# Editing a minibinder against a Treponema DUF3793 protein

The target is a DUF3793 domain-containing protein from Treponema, and the sequence here may be just one domain of it. Its binding site spans several strands and their neighboring helices, mixing hydrophobic side chains with positively charged ones.

Target sequence: MSFDETIIHCSAPALCGIKPASLFSMNSECYDTGRRKLSEWRGVFAKSGRYLVPLRKSDAMVLFFVFDKILLDGVLGNARTESYLKEKGYPVERGSGAVLAELLHRLAFQESFPHEVGVFLGYPLGDVIAFERGEKNCKLAGLWKVYGGEKEAKRKMALYKSCTEFCAELIRSGVSVPASVQKFTGTQGK

Starting minibinder, 63 residues: MLIEFDSDEEKQDFIDFAVDYYSDGKPTEEQKKKIEELKKKNYSVAEVFYKLYKIFHGLKINF

Structure prediction before any mutation:
Amino acid sequence: MSFDETIIHCSAPALCGIKPASLFSMNSECYDTGRRKLSEWRGVFAKSGRYLVPLRKSDAMVLFFVFDKILLDGVLGNARTESYLKEKGYPVERGSGAVLAELLHRLAFQESFPHEVGVFLGYPLGDVIAFERGEKNCKLAGLWKVYGGEKEAKRKMALYKSCTEFCAELIRSGVSVPASVQKFTGTQGK
Amino acid sequence: MLIEFDSDEEKQDFIDFAVDYYSDGKPTEEQKKKIEELKKKNYSVAEVFYKLYKIFHGLKINF
Repeated sequence: MSFDETIIHCSAPALCGIKPASLFSMNSECYDTGRRKLSEWRGVFAKSGRYLVPLRKSDAMVLFFVFDKILLDGVLGNARTESYLKEKGYPVERGSGAVLAELLHRLAFQESFPHEVGVFLGYPLGDVIAFERGEKNCKLAGLWKVYGGEKEAKRKMALYKSCTEFCAELIRSGVSVPASVQKFTGTQGK
Repeated sequence: MLIEFDSDEEKQDFIDFAVDYYSDGKPTEEQKKKIEELKKKNYSVAEVFYKLYKIFHGLKINF
């Protein structure tokens, strides 16, 4: 897959503002082919509150965190989520920006994987906790393992898949990543 | 391994985005001075974002 195709495949729902964030890896060779475009895209996406952050390189892979600020702030403002992240040592009292900075710091520098990342990706807190505890009998496995609200999880997963397929088709026809996102958001009446 | 900036222009673009993220583009004069000190160092993307958080929250920072 090209750089553009990888960005869309892995993060279109976040770039389109229907998912709070995406975390994914890209081959370093692929990253090198497109990193100039990433610099140009930052200004375009920032106008709609969306940010693409390459965090670290490990074993010829580049780790990315892509997020929508409005949706992420909403997730991090939930009281149950705040209590959970406070227990994990996040600076919840300093606001969502501080909490995000702590996550990105852990993703870049911490040896162990921060399993709490699932709440930042918009996964239900109950499912994140169940997975962290090693519960075995999930109801559904897709973007995440679902232990609770299966109907709502299926709806979200279908929405994300539809968004990704819409943008990916445009990429295959030669449309740029920012333009494909703009076309998707235009169909949502936004 | 941490991601380094490819150019001073990329670094400045990232700092501008992060400043807007933390402060709606309105740093104080003291914060502006600390941001200029930050720019003098060869920090990675994640380090810049984390140090800007410290700057905007008045936390102690070592450059």

All structures and effects on binding here are computed, so treat them as plausible guesses rather than measurements. Each round makes one edit to the incumbent, the best binder design so far.

## Round 1: p.Phe49Ile

Is p.Phe49Ile predicted to be better, worse or a tie? Worse. In binder helix 3, Phe49 rests against the target's Leu100, Ala101 and Leu104. With isoleucine, the binder cannot be placed reliably, perhaps because the shorter, branched side chain fits this hydrophobic patch poorly. Phe49 stays.

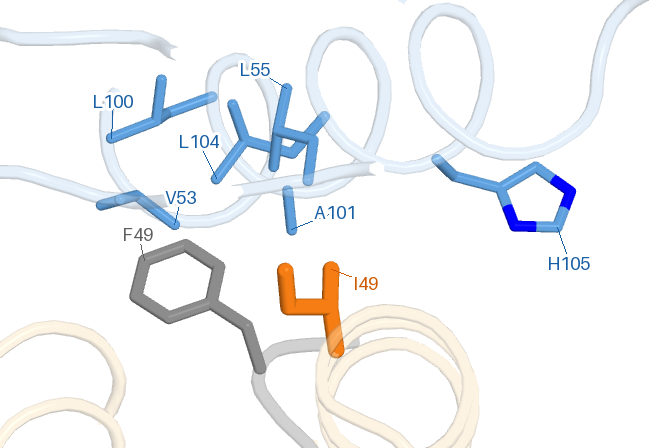
The p.Phe49Ile edit, with the old side chain gray, the new one orange, and target residues including Leu100, Ala101 and Leu104 blue. Only one of the repeated predictions is pictured each time, with dashes for its possible hydrogen bonds; the text follows the consensus of the predictions, so the two can differ.

## Round 2: p.Glu47Tyr

Would p.Glu47Tyr mature affinity? No, predicted affinity erodes. Glu47, in binder helix 3, lies against target Phe109. An aromatic partner for that ring sounds appealing, but the variant has no dependable binding arrangement and is dropped. Tyrosine may be too bulky here.

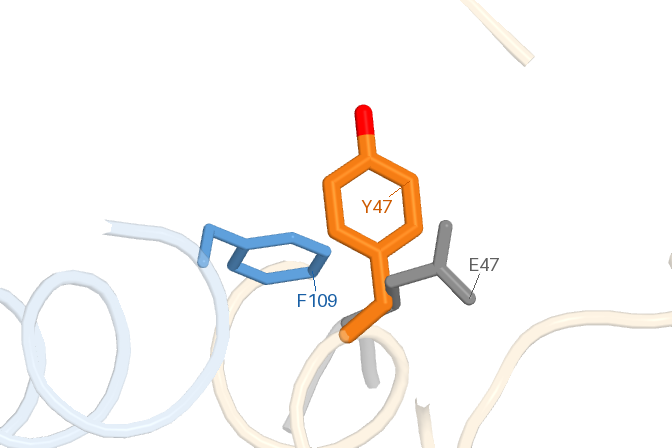
The p.Glu47Tyr edit beside target Phe109.

## Round 3: p.His57Tyr

Is binding better after p.His57Tyr? Yes, it is predicted to be far better, making this the incumbent. Histidine in binder helix 3 touches target Arg94, while tyrosine also reaches Ala98. Elsewhere, binder Asp6 loses its salt bridge to target Arg35. The longer reach may help in this particular design, though it hardly explains so large a gain.

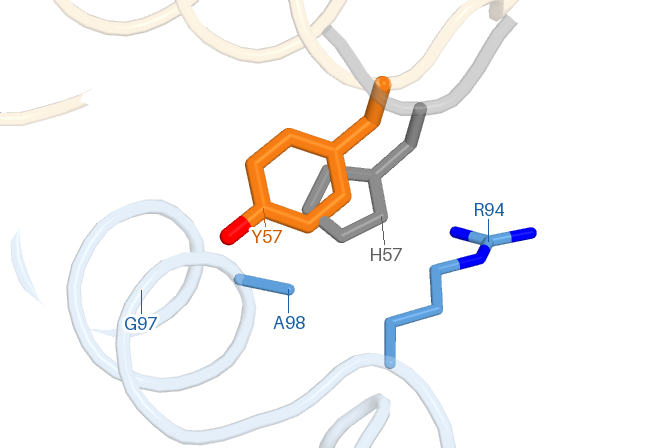
The p.His57Tyr edit with target Arg94, Gly97 and Ala98.

## Round 4: p.Ile3Val

Does p.Ile3Val make a stronger or weaker candidate? Much stronger, the prediction suggests, and it becomes the incumbent. In the binder's opening loop, Ile3 meets the target's Pro54 through Lys57, plus Val62. Valine keeps that stretch and trades Val62 for Tyr31.

Binder Phe14 and Val45 pick up target Arg42 and Pro54, respectively, while binder Ala46 leaves target Phe109. The smaller side chain may let the binder settle more comfortably against the strand.

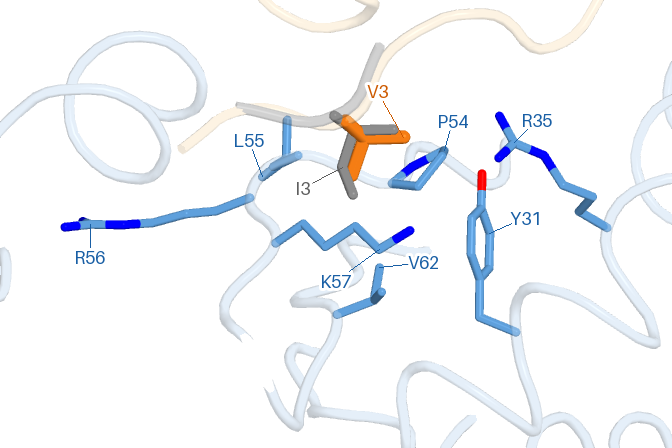
The p.Ile3Val edit with target Tyr31, Pro54 through Lys57, and Val62.

## Round 5: p.Glu47Gln

How does p.Glu47Gln compare: better, worse or level? Far worse in the prediction, so the incumbent stands. Glutamine removes the charge but touches target Phe109 just as glutamate does, and binder Ala46 regains that ring too. These contacts don't explain the drop.

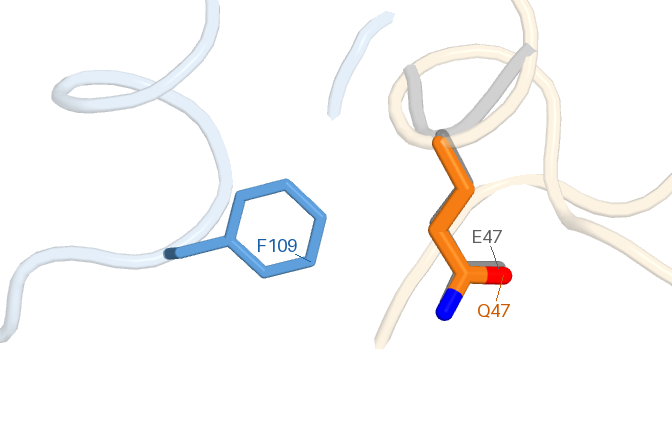
The p.Glu47Gln edit beside target Phe109.

## Round 6: p.Val3Phe

Does p.Val3Phe count as affinity maturation? No, computed affinity falls sharply. Binder Val3 nestles against the target's Tyr31 and Pro54 through Lys57, whereas phenylalanine leaves the complex uncertain. A space that takes isoleucine and prefers valine probably has little room for a ring. Valine stays.

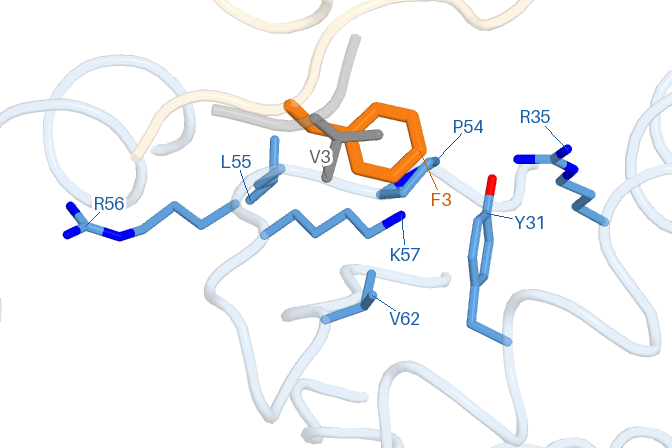
The p.Val3Phe edit with target Tyr31 and Pro54 through Lys57.

## Round 7: p.Phe17His

Does binding improve with p.Phe17His? No, it is predicted to be much worse. Phe17, in binder helix 1, contacts the target's Arg42, Ala46 and Tyr51. Histidine yields no trustworthy placement and is dropped, its ring perhaps too polar for this patch.

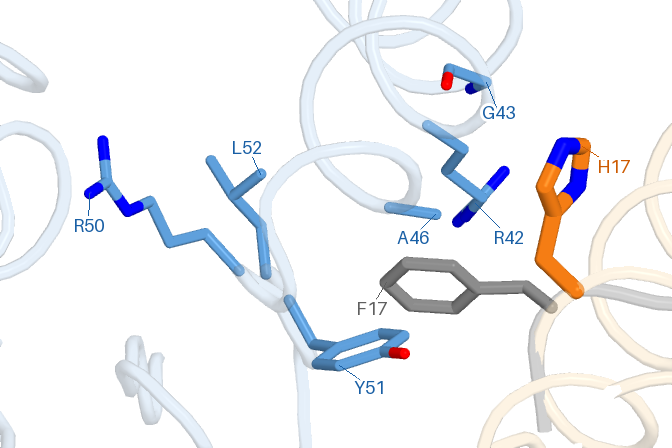
The p.Phe17His edit with target Arg42, Ala46 and Tyr51.

## Round 8: p.Tyr22Ala

Would p.Tyr22Ala be a stronger or weaker binder? Far weaker, as modelled, so it is set aside. Tyr22 in binder helix 1 only grazes the target's Gly97 and Ala101, yet with alanine no convincing complex emerges. Such light contact doesn't account for that, but the ring may support the binder's own fold.

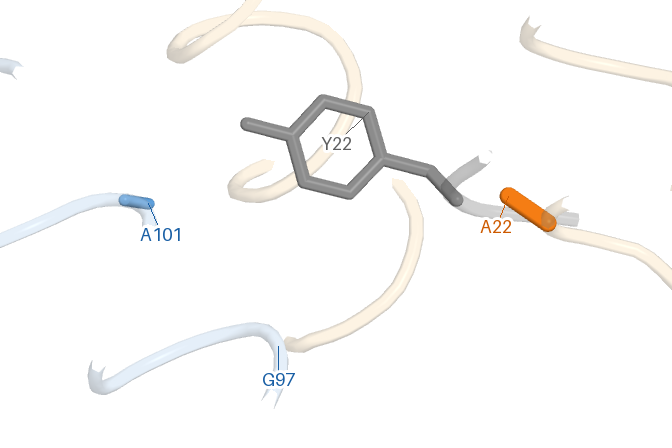
The p.Tyr22Ala edit near target Gly97 and Ala101.

## Round 9: p.Glu10Tyr

Is p.Glu10Tyr a win, a loss or a tie? A heavy predicted loss. Glu10, in binder helix 1, forms a salt bridge with target Arg35. Tyrosine lacks the negative charge for that pairing, which may be why the binder's position becomes unclear. Glutamate stays.

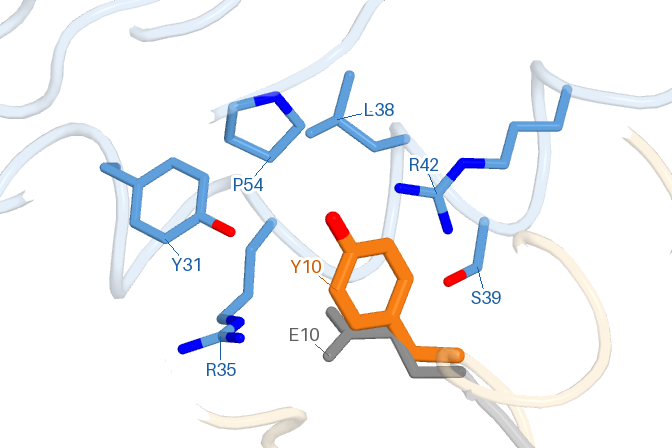
The p.Glu10Tyr variant laid onto the incumbent's pose, with target Arg35, Ser39 and Arg42.

## Round 10: p.Phe17Met

Is p.Phe17Met an affinity-maturing edit? Yes, predicted affinity rises, and this is the new incumbent. Methionine keeps phenylalanine's contacts with the target's Arg42 and Tyr51 and exchanges Ala46 for Leu52. Together with the histidine result, this suggests that a flexible, hydrophobic chain suits the spot better than a ring.

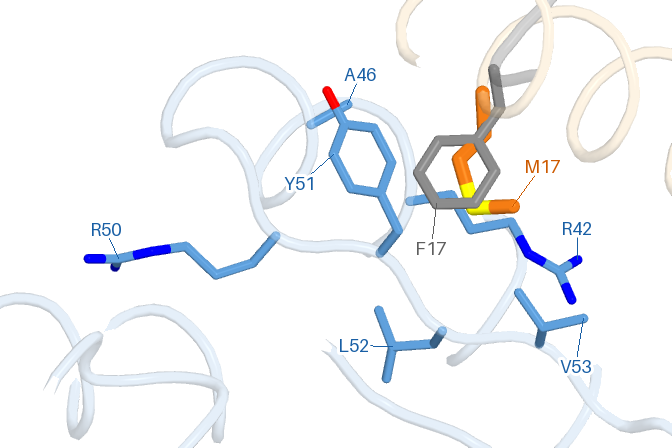
The p.Phe17Met edit with target Arg42, Ala46, Tyr51 and Leu52.

## Round 11: p.Asp20Glu

After p.Asp20Glu, is binding better or not? Not better, as predicted binding is about unchanged. Asp20 in binder helix 1 hydrogen-bonds to target Tyr51, while the longer glutamate leans on target Ala46 instead. The trade appears even, and aspartate stays.

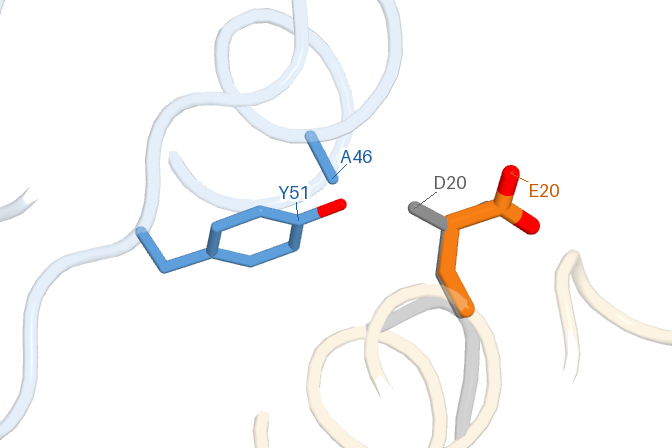
The p.Asp20Glu edit with target Ala46 and Tyr51.

## Round 12: p.Glu47Gln

On the present incumbent, does p.Glu47Gln give a stronger or weaker candidate? Neither: it is predicted to be roughly equivalent and isn't kept. Both side chains touch target Phe109, though binder Leu2 and Val3 lose target Ala108 and Leu55, respectively. Only p.Phe17Met separates this from round 5, so the edit's cost seems to depend on its background.

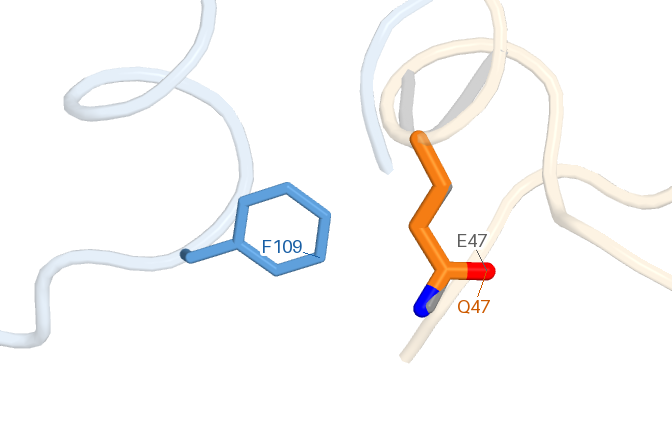
The p.Glu47Gln edit next to target Phe109.

## Round 13: p.Tyr22Phe

Does p.Tyr22Phe come out ahead, behind or tied? About tied in the prediction, so tyrosine stays. Tyrosine brushes the target's Gly97 and Ala101. Phenylalanine brushes only Gly97, while binder Phe49 picks up target Ala101. Given the alanine result, the ring seems to matter more than its hydroxyl.

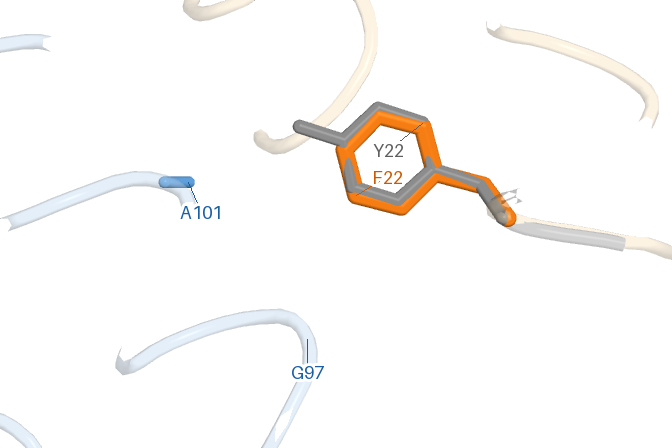
The p.Tyr22Phe edit near target Gly97 and Ala101.

## Round 14: p.Glu10Gln

Would affinity mature with p.Glu10Gln? No, it is expected to erode badly, and the incumbent holds. The salt bridge to target Arg35 gives way to a backbone hydrogen bond with target Arg42. Binder Asp6 now pairs with Arg35, but binder Glu4 loses its backbone hydrogen bond there. Binder Val3 and Tyr57 also lose target Tyr31 and Gly97, respectively.

Because even a similarly sized neutral residue fares poorly, charge is the likely requirement.

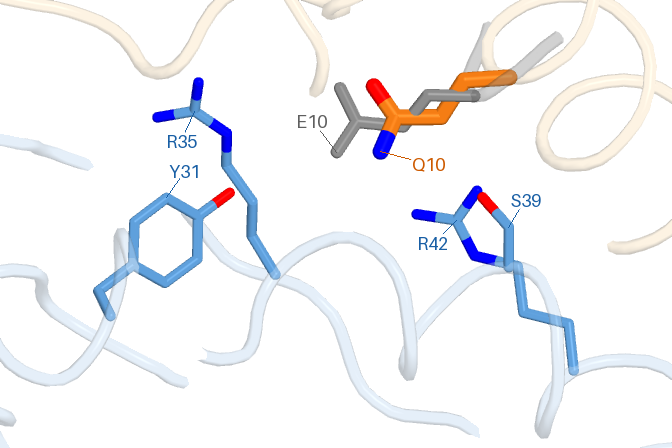
The p.Glu10Gln edit with target Tyr31, Arg35, Ser39 and Arg42.

## Round 15: p.Ala46Ser

Does p.Ala46Ser improve binding? No, modelled binding hardly moves, and alanine stays. In binder helix 3, serine keeps alanine's contact with target Phe109 and adds a hydrogen bond to the backbone of target Leu55. Meanwhile, binder Leu2 loses target Ala108 and binder Val3 loses target Leu55, possibly cancelling any benefit.

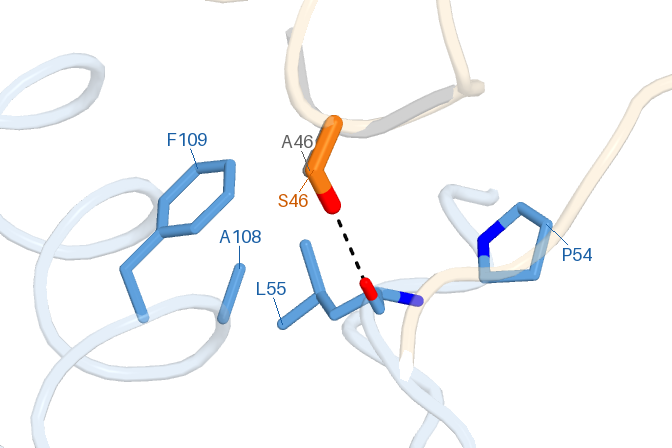
The p.Ala46Ser edit with target Pro54, Leu55, Ala108 and Phe109.

## Round 16: p.Tyr57His

Is the p.Tyr57His candidate stronger or weaker? Neither, by prediction, so tyrosine remains. Tyrosine lies along the target's Arg94, Gly97 and Ala98, whereas histidine hydrogen-bonds to the backbone of Arg94. Binder Asp13 also loses target Ser39. Reversing round 3 thus costs little here, perhaps because histidine now makes a bond it lacks in the starting design.

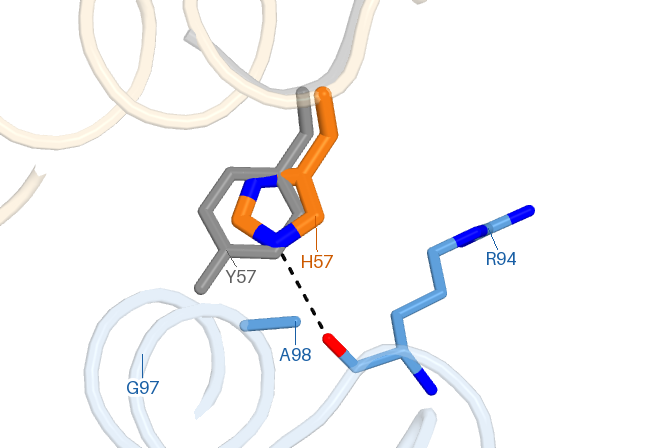
The p.Tyr57His edit with target Arg94, Gly97 and Ala98.

## What this target wants

The best design carries p.Ile3Val, p.Phe17Met and p.His57Tyr. It is predicted to bind far better than the start, with a confidently modelled interface.

Final sequence: MLVEFDSDEEKQDFIDMAVDYYSDGKPTEEQKKKIEELKKKNYSVAEVFYKLYKIFYGLKINF

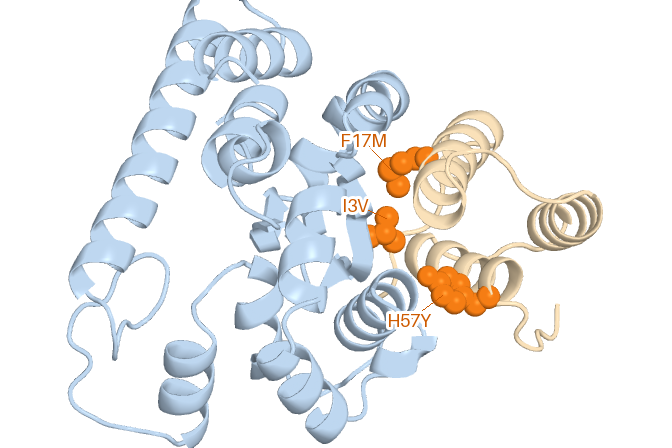
The final complex, with the target pale blue, the binder pale orange, and side chains that differ from the start as orange spheres.

The predictions favor a largely hydrophobic interface with a well-placed charge. In the binder's opening loop, position 3 does best with a small, branched valine against target Tyr31 and the Pro54 strand. Binder helix 1 favors negatively charged Glu10 opposite target Arg35, flexible Met17 against target Arg42, Tyr51 and Leu52, and an aromatic ring at 22. Binder helix 3 favors Phe49 against target Leu104, while either tyrosine or histidine at 57 serves beside target Arg94 once the other edits are present.

The binder's Leu2, Phe14, Tyr21, Tyr50 and Tyr53 also line the interface, though no edit tests them. Conservative edits at binder positions 20 and 46 change little, and glutamate is the safest choice tried at 47.

On the binder, the predictions argue against bulky rings at 3 or 47, a neutral residue at 10, histidine at 17, and giving up the ring at 22 or 49.